# Substitutions in an antibody Fv against a Halomonas phage tail assembly protein

Target, a phage tail assembly protein from Halomonas: MTAKTEANAVEQVTQAATQPATAPGVPTKNVELDTPIKRGKTDITEINVRKPLSGALRGVALVDLLNMDTRSLQKVLPRITEPALTEADCRELDPADLLQLGTAVSNFLLGKRAEG

Starting Fv, with heavy (HC) and light (LC) chains each numbered sequentially: VH: QVQLQQSDAELVKPGASVKISCKASGYTFTIYFTHWAKQKPEQGLEWIGYIYPFLDLIKYNEKFKGKATLTADKSSSTAYMQLNSLTSEDSAVYFCKRRIRGHWGQGTTLTVSS VL: DIQMTQSPASLSVSVGETVTITCRASENINRRLAWYQQKQGKSPQLLVYAAYLLGDGVPSRFSGSGSGTQYSLKINSLQSEDFGSYYCQHISFYGRTFGGGTRLEIK

Co-folded model of the target and the binder:
């Protein structure tokens, strides 16, 4: 019983942390980076941010995301970005890029759809 | 289609103030920085500053502190730059721009004439 | 504040020639640099960002290179539409600085 319950919880967290990049019906927001991230031979020049579902928000207070808390963004962004960012990638982001990504998250949390 | 539409050319007297607008469309205005630049006739470009509307975060080039004031109206997706105490040195074309890979506004020509 | 020294200030060349424009930063800017082209009476247009990445739709005859404090824009086989002014810009959350510009004129 306990071992199965823990395995199920880990599986749920893992699935939430790896949300599909382009799931049907999940809103996304494209964010172009001023300072691209190098990934081997390629450069990541833009990030698609998915609307975070409750599973992607585990372990993170919503108020911290709305306040642009960097630790909280570093935990959530890897779960909802395509290409998927690592926490290390997030720590190396230019501050302007981090703010733009964080604002995309905040807009989803606040339900804002101001742009067509 | 991303567009930045700036207000029309202005002809003003020394000592006056002017407010130049930059209306954004085709993107989420609040999630991007809006930058401003100055270009005097047949001269180079100077960065004035930026505004980040979601947080009302503003940064000025030190040269333009006290000269320029940046604001934004999130409901109309419009950034503004007010220039105070105008002199002939302020005669220039002023551009707004969304971040580096984004679009530039078409420019607003300001002529300060005594 | 970071200073950007751009050279040359002007250059007269013929169609088909290859040119190099340089920018030197007062300190290491870690490839946070853009290049713009501006034609008379128009807004600047992005050519290169992150020192070496071409902007969308920019012809491959343009290329950027450099690291640390030294950066270059190279234009191979100049076309008639390439004449105009060129600017580098240091890009930072803390501020941005344009180079002094280079006017590229037909010989």
């Amino acid at each position: 019983m306990t071992a199965k319950t823990e395995a199920n919880a880990v599986e749920q967290v893992t699935q939430a942390a790896t949300q599909p990049a382009t799931a049907p019906g999940v809103p996304t927001k494209n964010v172009e980076l001023d300072t691209p991230i190098k990934r081997g031979k390629t450069d990541i020049t833009e990030i698609n941010v998915r609307k975070p579902l409750s599973g992607a928000l585990r372990g993170v207070a919503l108020v911290d995301l709305l306040n642009m808390d960097t630790r909280s963004l570093q935990k959530v962004l890897p779960r909802i970005t395509e290409p998927a960012l690592t926490e290390a990638d997030c720590r190396e982001l230019d501050p302007a890029d981090l703010l733009q990504l964080g604002t995309a998250v905040s807009n989803f949390l606040l339900g804002k759809r101001a742009e067509g | 289609q991303v567009q930045l539409q700036q207000s029309d050319a202005e002809l003003v007297k020394p000592g006056a103030s002017v407010k130049i607008s930059c209306k954004a469309s085709g993107y989420t205005f609040t999630i991007y920085f809006t930058h401003w630049a100055k270009q005097k006739p047949e001269q180079g470009l100077e960065w004035i500053g930026y505004i980040y509307p979601f947080l009302d975060l503003i940064k000025y080039n030190e040269k333009f502190k006290g000269k320029a004031t940046l604001t934004a109206d999130k409901s109309s997706s419009t950034a503004y730059m007010q220039l105070n105490s105008l002199t002939s040195e302020d005669s220039a074309v002023y551009f707004c721009k969304r971040r580096i890979r984004g679009h530039w506004g078409q420019g607003t020509t300001l002529t300060v004439s005594s | 504040d970071i200073q950007m020294t751009q050279s040359p200030a002007s250059l007269s060349v013929s169609v088909g020639e290859t040119v190099t424009i340089t920018c030197r930063a007062s300190e290491n800017i870690n490839r946070r640099l853009a290049w713009y082209q501006q034609k008379q009476g128009k807004s600047p247009q992005l050519l290169v960002y992150a020192a070496y990445l071409l902007g969308d739709g920019v012809p491959s005859r343009f290329s950027g290179s450099g690291s640390g404090t030294q950066y270059s824009l190279k234009i191979n086989s100049l076309q008639s539409e390439d004449f105009g002014s060129y600017y580098c810009q240091h890009i930072s959350f803390y501020g941005r600085t344009f180079g002094g510009g280079t006017r590229l004129e037909i010989k």

All structures and binding outcomes here were predicted by computation, and none was measured.

## Trial 1: HC phenylalanine 33 to threonine

With threonine at HC 33, predicted binding suffered. In CDR-H1, the phenylalanine had rested against Ala96 and Gln100 on a target helix, whereas threonine made no lasting contact. The small side chain probably could not reach that surface. The starting design remained the parent.

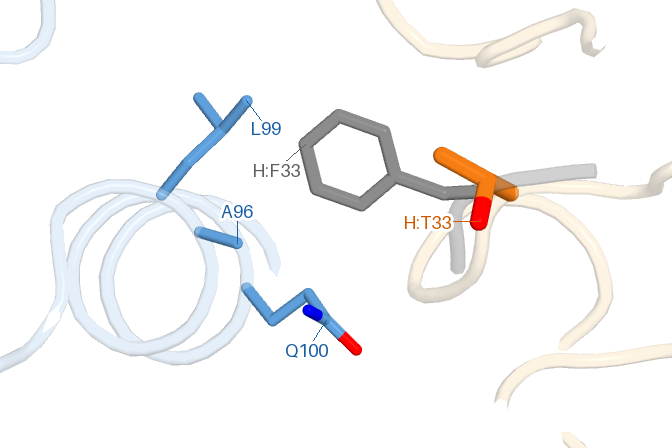
HC phenylalanine 33 to threonine near target Ala96, Leu99 and Gln100, with the old side chain gray, the new one orange and target residues blue. These views use one predicted model apiece and draw its polar contacts as dashes; some don't hold up in repeat predictions, and the text doesn't count them.

## Trial 2: HC isoleucine 58 to threonine

Between this variant and the parent, the predicted advantage went to the variant. Neither residue at this CDR-H2 position held a steady contact with the target, and elsewhere LC Phe93 lost touch with target Leu99. The contacts did not explain the gain. HC Thr58 was carried forward.

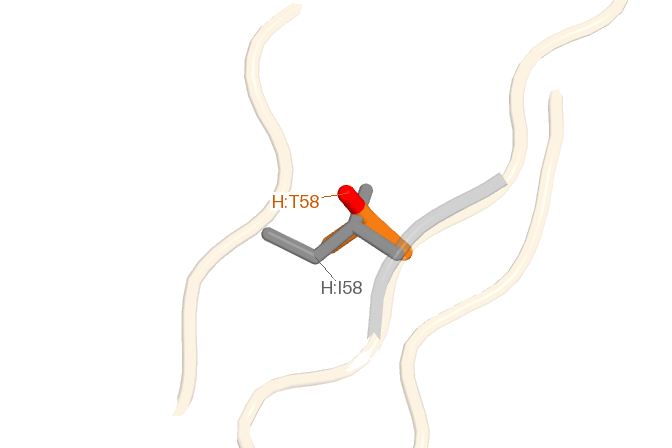
HC isoleucine 58 to threonine, with no target residue near enough to draw.

## Trial 3: HC threonine 34 to isoleucine and LC arginine 96 to lysine

This variant's predicted engagement with the target intensified. HC 34, in CDR-H1, had no stable target contact before or after. In CDR-L3, lysine gave up the arginine's salt bridge to target Asp34. Meanwhile HC Arg99 shifted from target Glu32 to Asp34 and Asp94, and HC Thr30 gained a hydrogen bond to target Asn107. The rearrangement may have helped, but neither substitution could be credited alone. Both entered the parent.

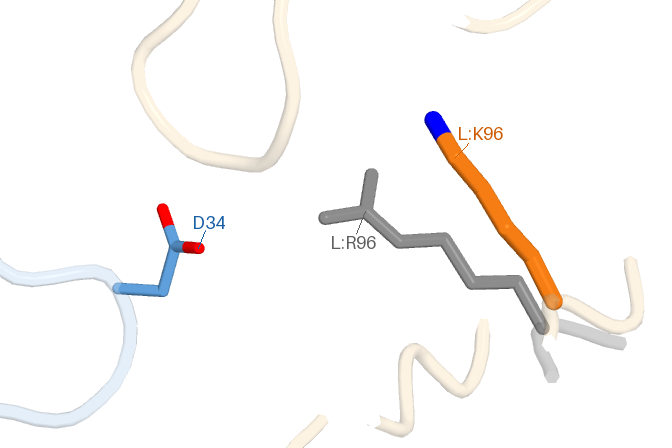
LC arginine 96 to lysine beside target Asp34.

## Trial 4: HC phenylalanine 33 to leucine and HC leucine 55 to phenylalanine

When these substitutions were introduced, the modelled complex was much weaker. HC Leu33 lost the ring's packing on target Ala96, Leu99 and Gln100, although HC Phe55, in CDR-H2, kept a contact with target Leu99 and added Met68. Like threonine earlier, leucine failed to hold the helix, suggesting a need for a broad ring at HC 33, though the second substitution may have contributed. Neither was kept.

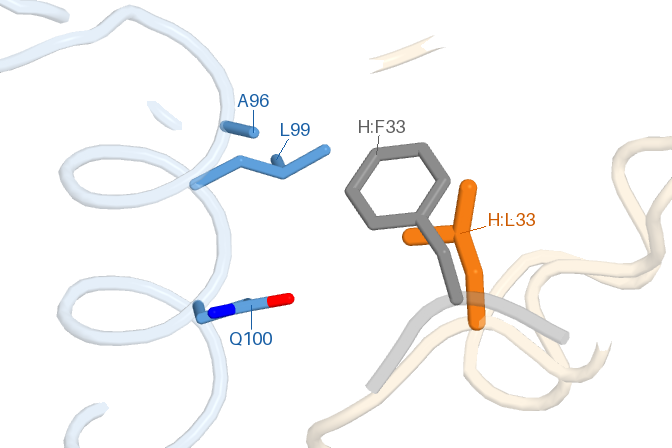
HC phenylalanine 33 to leucine near target Ala96, Leu99 and Gln100.

## Trial 5: HC tyrosine 27 to tryptophan and HC tyrosine 52 to arginine

With this pair, predicted binding declined. HC Tyr27 had only grazed target Gly116, and tryptophan found no steady partner. In CDR-H2, HC Arg52 preserved the packing on target Leu99 and the hydrogen bond to Thr103, but lost the bond to the Leu99 backbone. HC Thr28 also released target Lys29. A charge beside leucine, or extra bulk in CDR-H1, could have been responsible. The parent stayed.

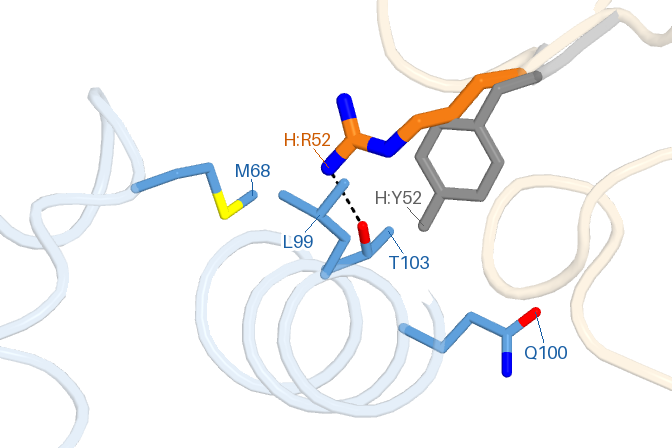
HC tyrosine 52 to arginine near target Met68, Leu99, Gln100 and Thr103.

## Trial 6: HC arginine 99 to proline

The proline variant and the parent tied in predicted binding. This CDR-H3 arginine had formed salt bridges with target Asp34 and Asp94 and packed against Ala96, while proline merely brushed the surface. Exposed salt bridges often contribute little, because charged groups must shed water to pair, and that may have applied here. Arginine was retained.

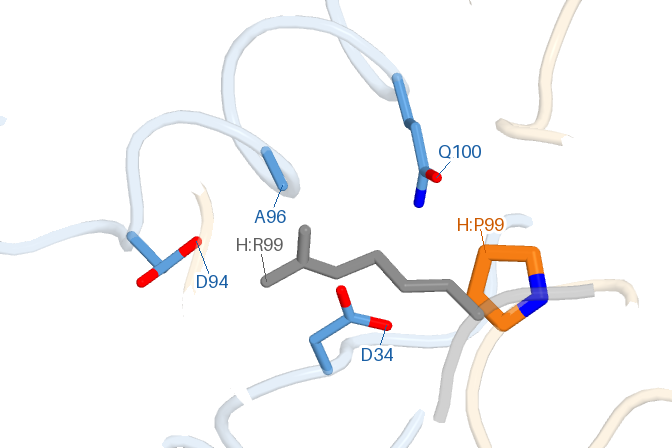
HC arginine 99 to proline near target Asp34, Asp94, Ala96 and Gln100.

## Trial 7: LC tyrosine 49 to methionine and LC leucine 53 to asparagine

This variant's engagement was predicted to fade. At framework position LC 49, methionine still lay against target Pro36. In CDR-L2, asparagine gained a hydrogen bond to target Asp43 but lost leucine's contact with Pro36, and neighboring LC Tyr52 let go of Asp43. Poorer nonpolar cover for the proline was a plausible cause, though the substitutions were not separated. Both were dropped.

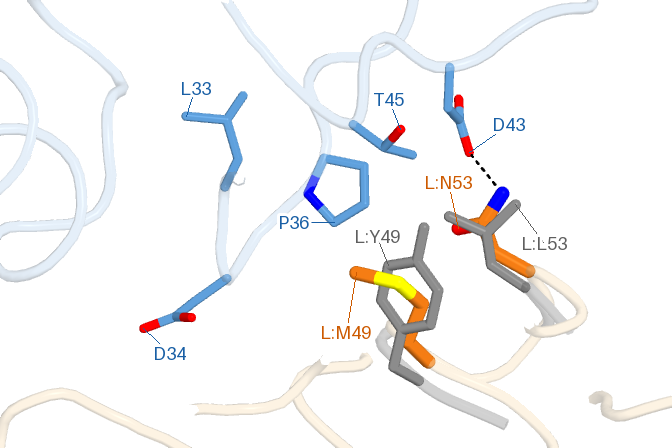
LC tyrosine 49 to methionine and leucine 53 to asparagine near target Asp34, Pro36 and Asp43.

## Trial 8: HC tyrosine 32 to tryptophan

With tryptophan introduced, the predicted complex was far weaker. The CDR-H1 tyrosine had linked a target strand to a helix, hydrogen bonding to the Glu32 backbone and packing on Gln100. Tryptophan touched both residues and Val31 but lost the bond, while HC Ile31 came away from target Gln100 and Ala104. The larger ring, lacking a hydroxyl, probably fitted poorly. Tyrosine stayed.

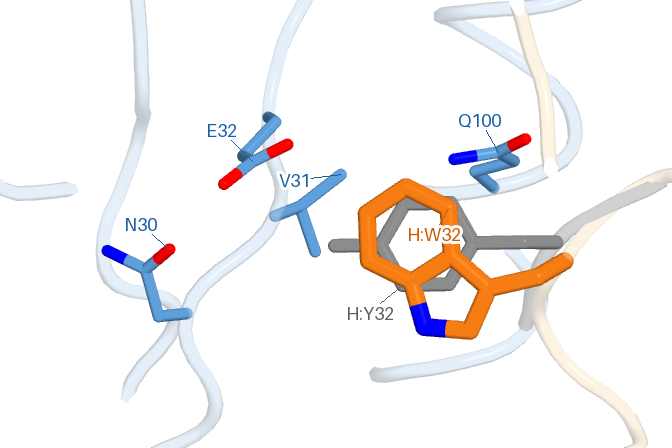
HC tyrosine 32 to tryptophan near target Asn30, Val31, Glu32 and Gln100.

## Trial 9: HC isoleucine 100 to threonine

With threonine at HC 100, predicted binding improved. In CDR-H3, isoleucine had simply leaned on target Asp34. Threonine packed against target Glu32 and Asp34 and hydrogen bonded to Asp34 and Gln100. A compact side chain with a hydroxyl apparently suited these polar neighbors, outweighing losses elsewhere, including the bond from HC Tyr52 to the target Leu99 backbone. This variant became the parent.

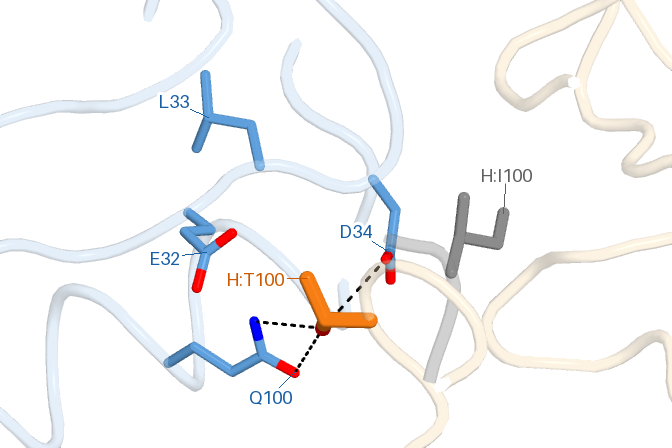
HC isoleucine 100 to threonine near target Glu32, Leu33, Asp34 and Gln100.

## Trial 10: LC tyrosine 52 to leucine

Neither the leucine variant nor the parent had a clear predicted advantage. The CDR-L2 tyrosine had hydrogen bonded to target Lys38 and Asp43, and leucine made no persistent contact. Those bonds therefore seemed dispensable, perhaps because water could replace them. The substitution was not adopted.

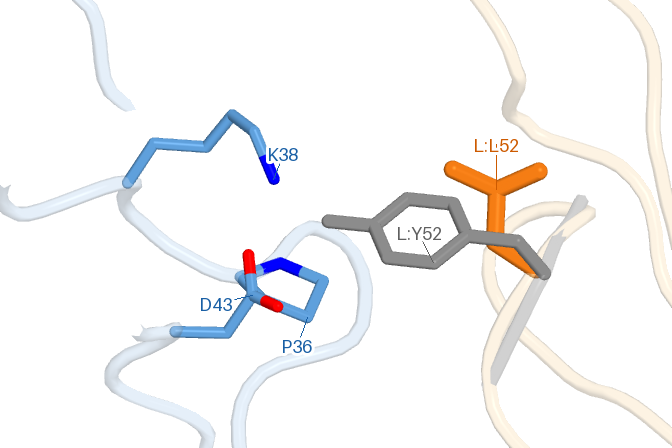
LC tyrosine 52 to leucine near target Pro36, Lys38 and Asp43.

## Trial 11: LC arginine 32 to tyrosine

The tyrosine variant's predicted engagement remained steady. In CDR-L1, a salt bridge to target Asp94 gave way to ring packing against Thr35 and Asp94, and the HC picked up contacts with target Leu99 and Gln100. Packing apparently could stand in for charge here. The parent was unchanged.

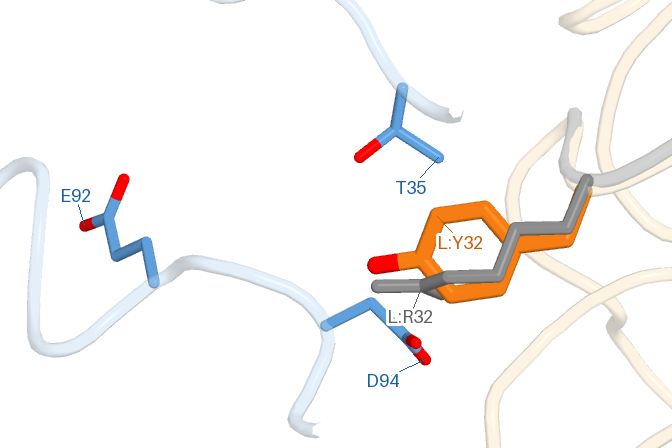
LC arginine 32 to tyrosine near target Thr35, Glu92 and Asp94.

## Trial 12: HC threonine 30 to alanine and HC tyrosine 32 to isoleucine

When both CDR-H1 substitutions were made, the computed complex was much weaker. Alanine could not keep threonine's hydrogen bond to target Asn107. Isoleucine lost tyrosine's bond to the target Glu32 backbone and scarcely reached Gln100. As in trial 8, HC Ile31 left target Gln100 and Ala104. This resemblance pointed to the missing tyrosine, though the alanine's share was unknown. Neither was carried forward.

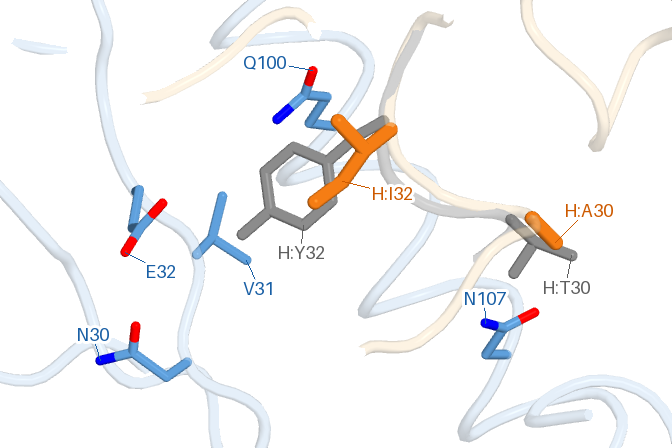
HC threonine 30 to alanine and tyrosine 32 to isoleucine near target Glu32, Gln100 and Asn107.

## Trial 13: HC tyrosine 52 to phenylalanine

With phenylalanine at HC 52, predicted binding was essentially unaffected. Removing the hydroxyl cost the hydrogen bond to target Thr103, but the ring stayed on Leu99 and also met Gln100. Arginine had kept that bond in trial 5, so the ring may have mattered more than the bond, although that trial included a second substitution. The parent kept tyrosine.

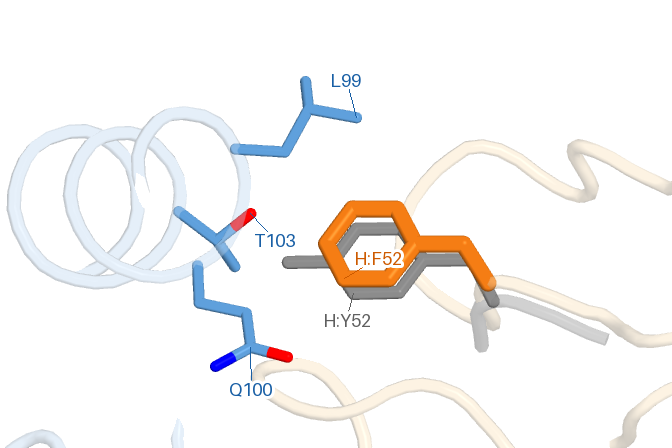
HC tyrosine 52 to phenylalanine near target Leu99, Gln100 and Thr103.

## Trial 14: HC arginine 99 to serine and LC phenylalanine 93 to leucine

Against the parent, this pair produced a predicted tie. Serine lost the salt bridges to target Asp34 and Asp94, supporting trial 6's suggestion that they added little. In CDR-L3, leucine covered target Pro95 and Ala96 as phenylalanine had, so a nonaromatic hydrophobic residue seemed sufficient there. Neither substitution was retained.

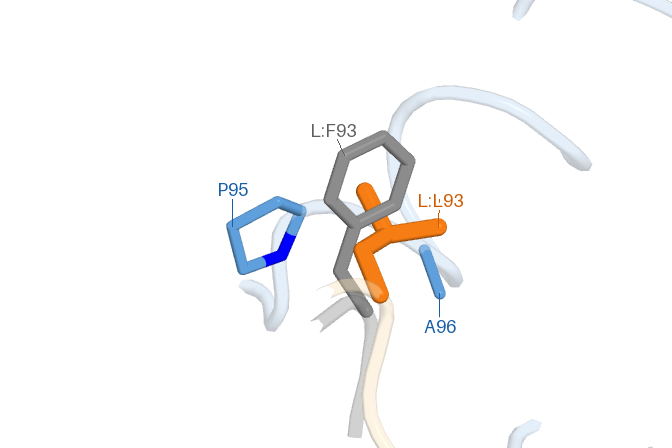
LC phenylalanine 93 to leucine near target Pro95 and Ala96, with the old binder superimposed on the new pose.

## Trial 15: HC threonine 100 to arginine

The arginine variant's modelled engagement faded. It still touched target Asp34 but formed no salt bridge, and threonine's hydrogen bonds to Asp34 and Gln100 disappeared. HC Thr28 and Ile31 also lost target Lys29. Taken with the earlier isoleucine, this suggested that the site rewarded a short hydrogen-bonding group more than bulk or opposite charge. Threonine stayed.

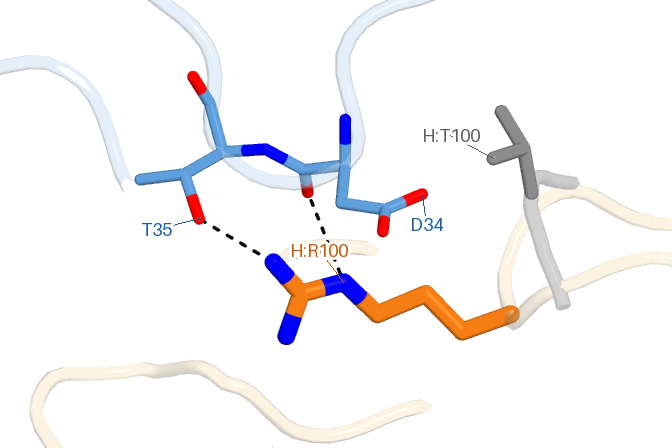
HC threonine 100 to arginine near target Asp34 and Thr35, with the old binder superimposed on the new pose.

## Trial 16: LC arginine 32 to tyrosine and LC leucine 53 to histidine

With these substitutions, the predicted complex was about as tight as before. LC Tyr32 again exchanged a salt bridge for packing on target Thr35 and Asp94. Histidine hydrogen bonded to target Asp43, which LC Tyr52 released. Unlike asparagine in trial 7, it also stayed against target Pro36, which may explain why it was tolerated. The parent was retained.

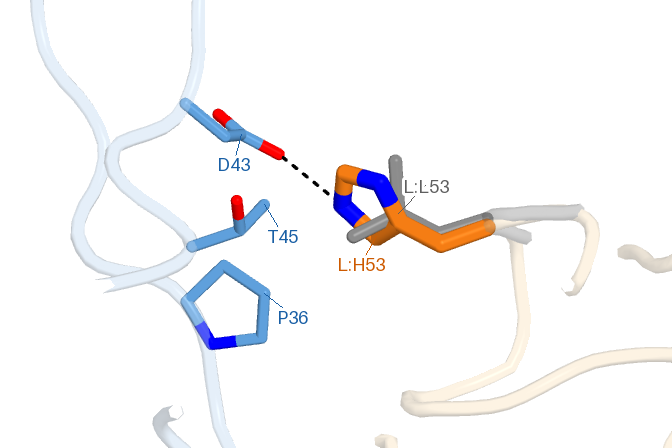
LC leucine 53 to histidine near target Pro36, Asp43 and Thr45.

## Trial 17: LC alanine 50 to serine and LC serine 92 to valine

For this pair, predicted binding changed little. In CDR-L2, serine sat against target Pro36 as alanine had, consistent with their similar size. In CDR-L3, LC Ser92 had only skimmed target Asp94, so valine's lack of contact probably cost little. Neither was adopted.

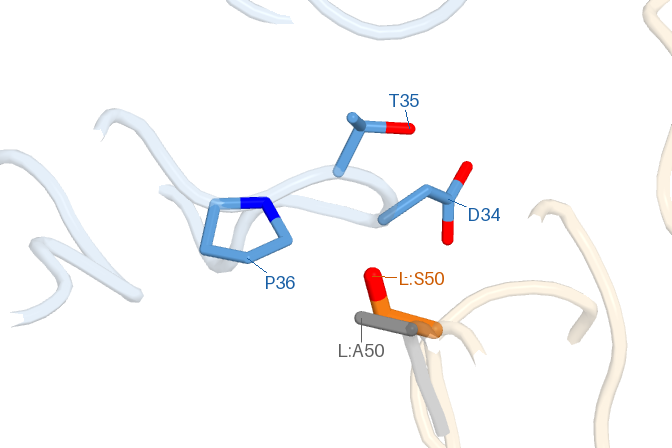
LC alanine 50 to serine near target Asp34, Thr35 and Pro36.

## Trial 18: HC leucine 55 to serine and LC arginine 32 to lysine

The variant and the parent came out level in predicted binding. HC Leu55 had been in only marginal contact with target Leu99, leaving little for serine to lose. Lysine kept the positive charge and the salt bridge to target Asp94. The parent stood.

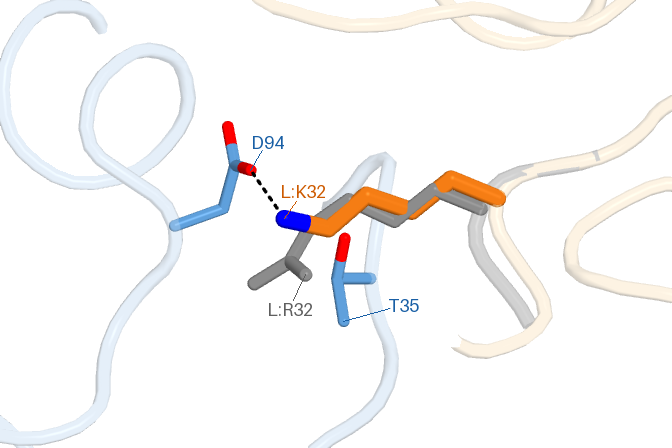
LC arginine 32 to lysine near target Thr35 and Asp94.

## The resulting design

The best design came from trial 9 and carried HC threonine 34 to isoleucine, HC isoleucine 58 to threonine, HC isoleucine 100 to threonine and LC arginine 96 to lysine. It was predicted to bind far better than the start, with a confidently modelled interface.

Its sequence: VH: QVQLQQSDAELVKPGASVKISCKASGYTFTIYFIHWAKQKPEQGLEWIGYIYPFLDLTKYNEKFKGKATLTADKSSSTAYMQLNSLTSEDSAVYFCKRRTRGHWGQGTTLTVSS VL: DIQMTQSPASLSVSVGETVTITCRASENINRRLAWYQQKQGKSPQLLVYAAYLLGDGVPSRFSGSGSGTQYSLKINSLQSEDFGSYYCQHISFYGKTFGGGTRLEIK

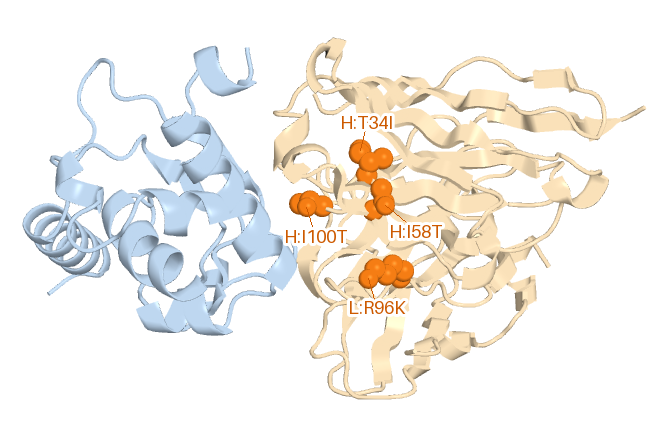
The whole final complex, with the target pale blue, the binder pale orange and side chains that differ from the start as orange spheres.

## What the predictions favored

The HC carried most of the modelled interface. The predictions favored tyrosine at HC 32, linking the target's Glu32 backbone to Gln100, and phenylalanine at HC 33, over target Ala96 and Leu99. HC 52 accepted either tyrosine or phenylalanine against target Leu99. At HC 100, they favored small, polar threonine between target Asp34 and Gln100. HC Ile31 and Phe54 also packed on the target helix, and HC Arg98 and Arg101 paired with target Glu32, but these were never varied.

On the LC, the predictions appeared to favor keeping target Pro36 covered, with leucine or histidine at LC 53, and a hydrophobic residue at LC 93 against target Pro95 and Ala96. The salt bridges of HC Arg99 and LC Arg32 and the hydrogen bonds of LC Tyr52 were each replaceable.

The changes to avoid were tryptophan at HC 32, threonine at HC 33 and arginine or a return to isoleucine at HC 100. Isoleucine at HC 32, leucine at HC 33, arginine at HC 52 and asparagine at LC 53 were also suspect, though each was tried only alongside another substitution.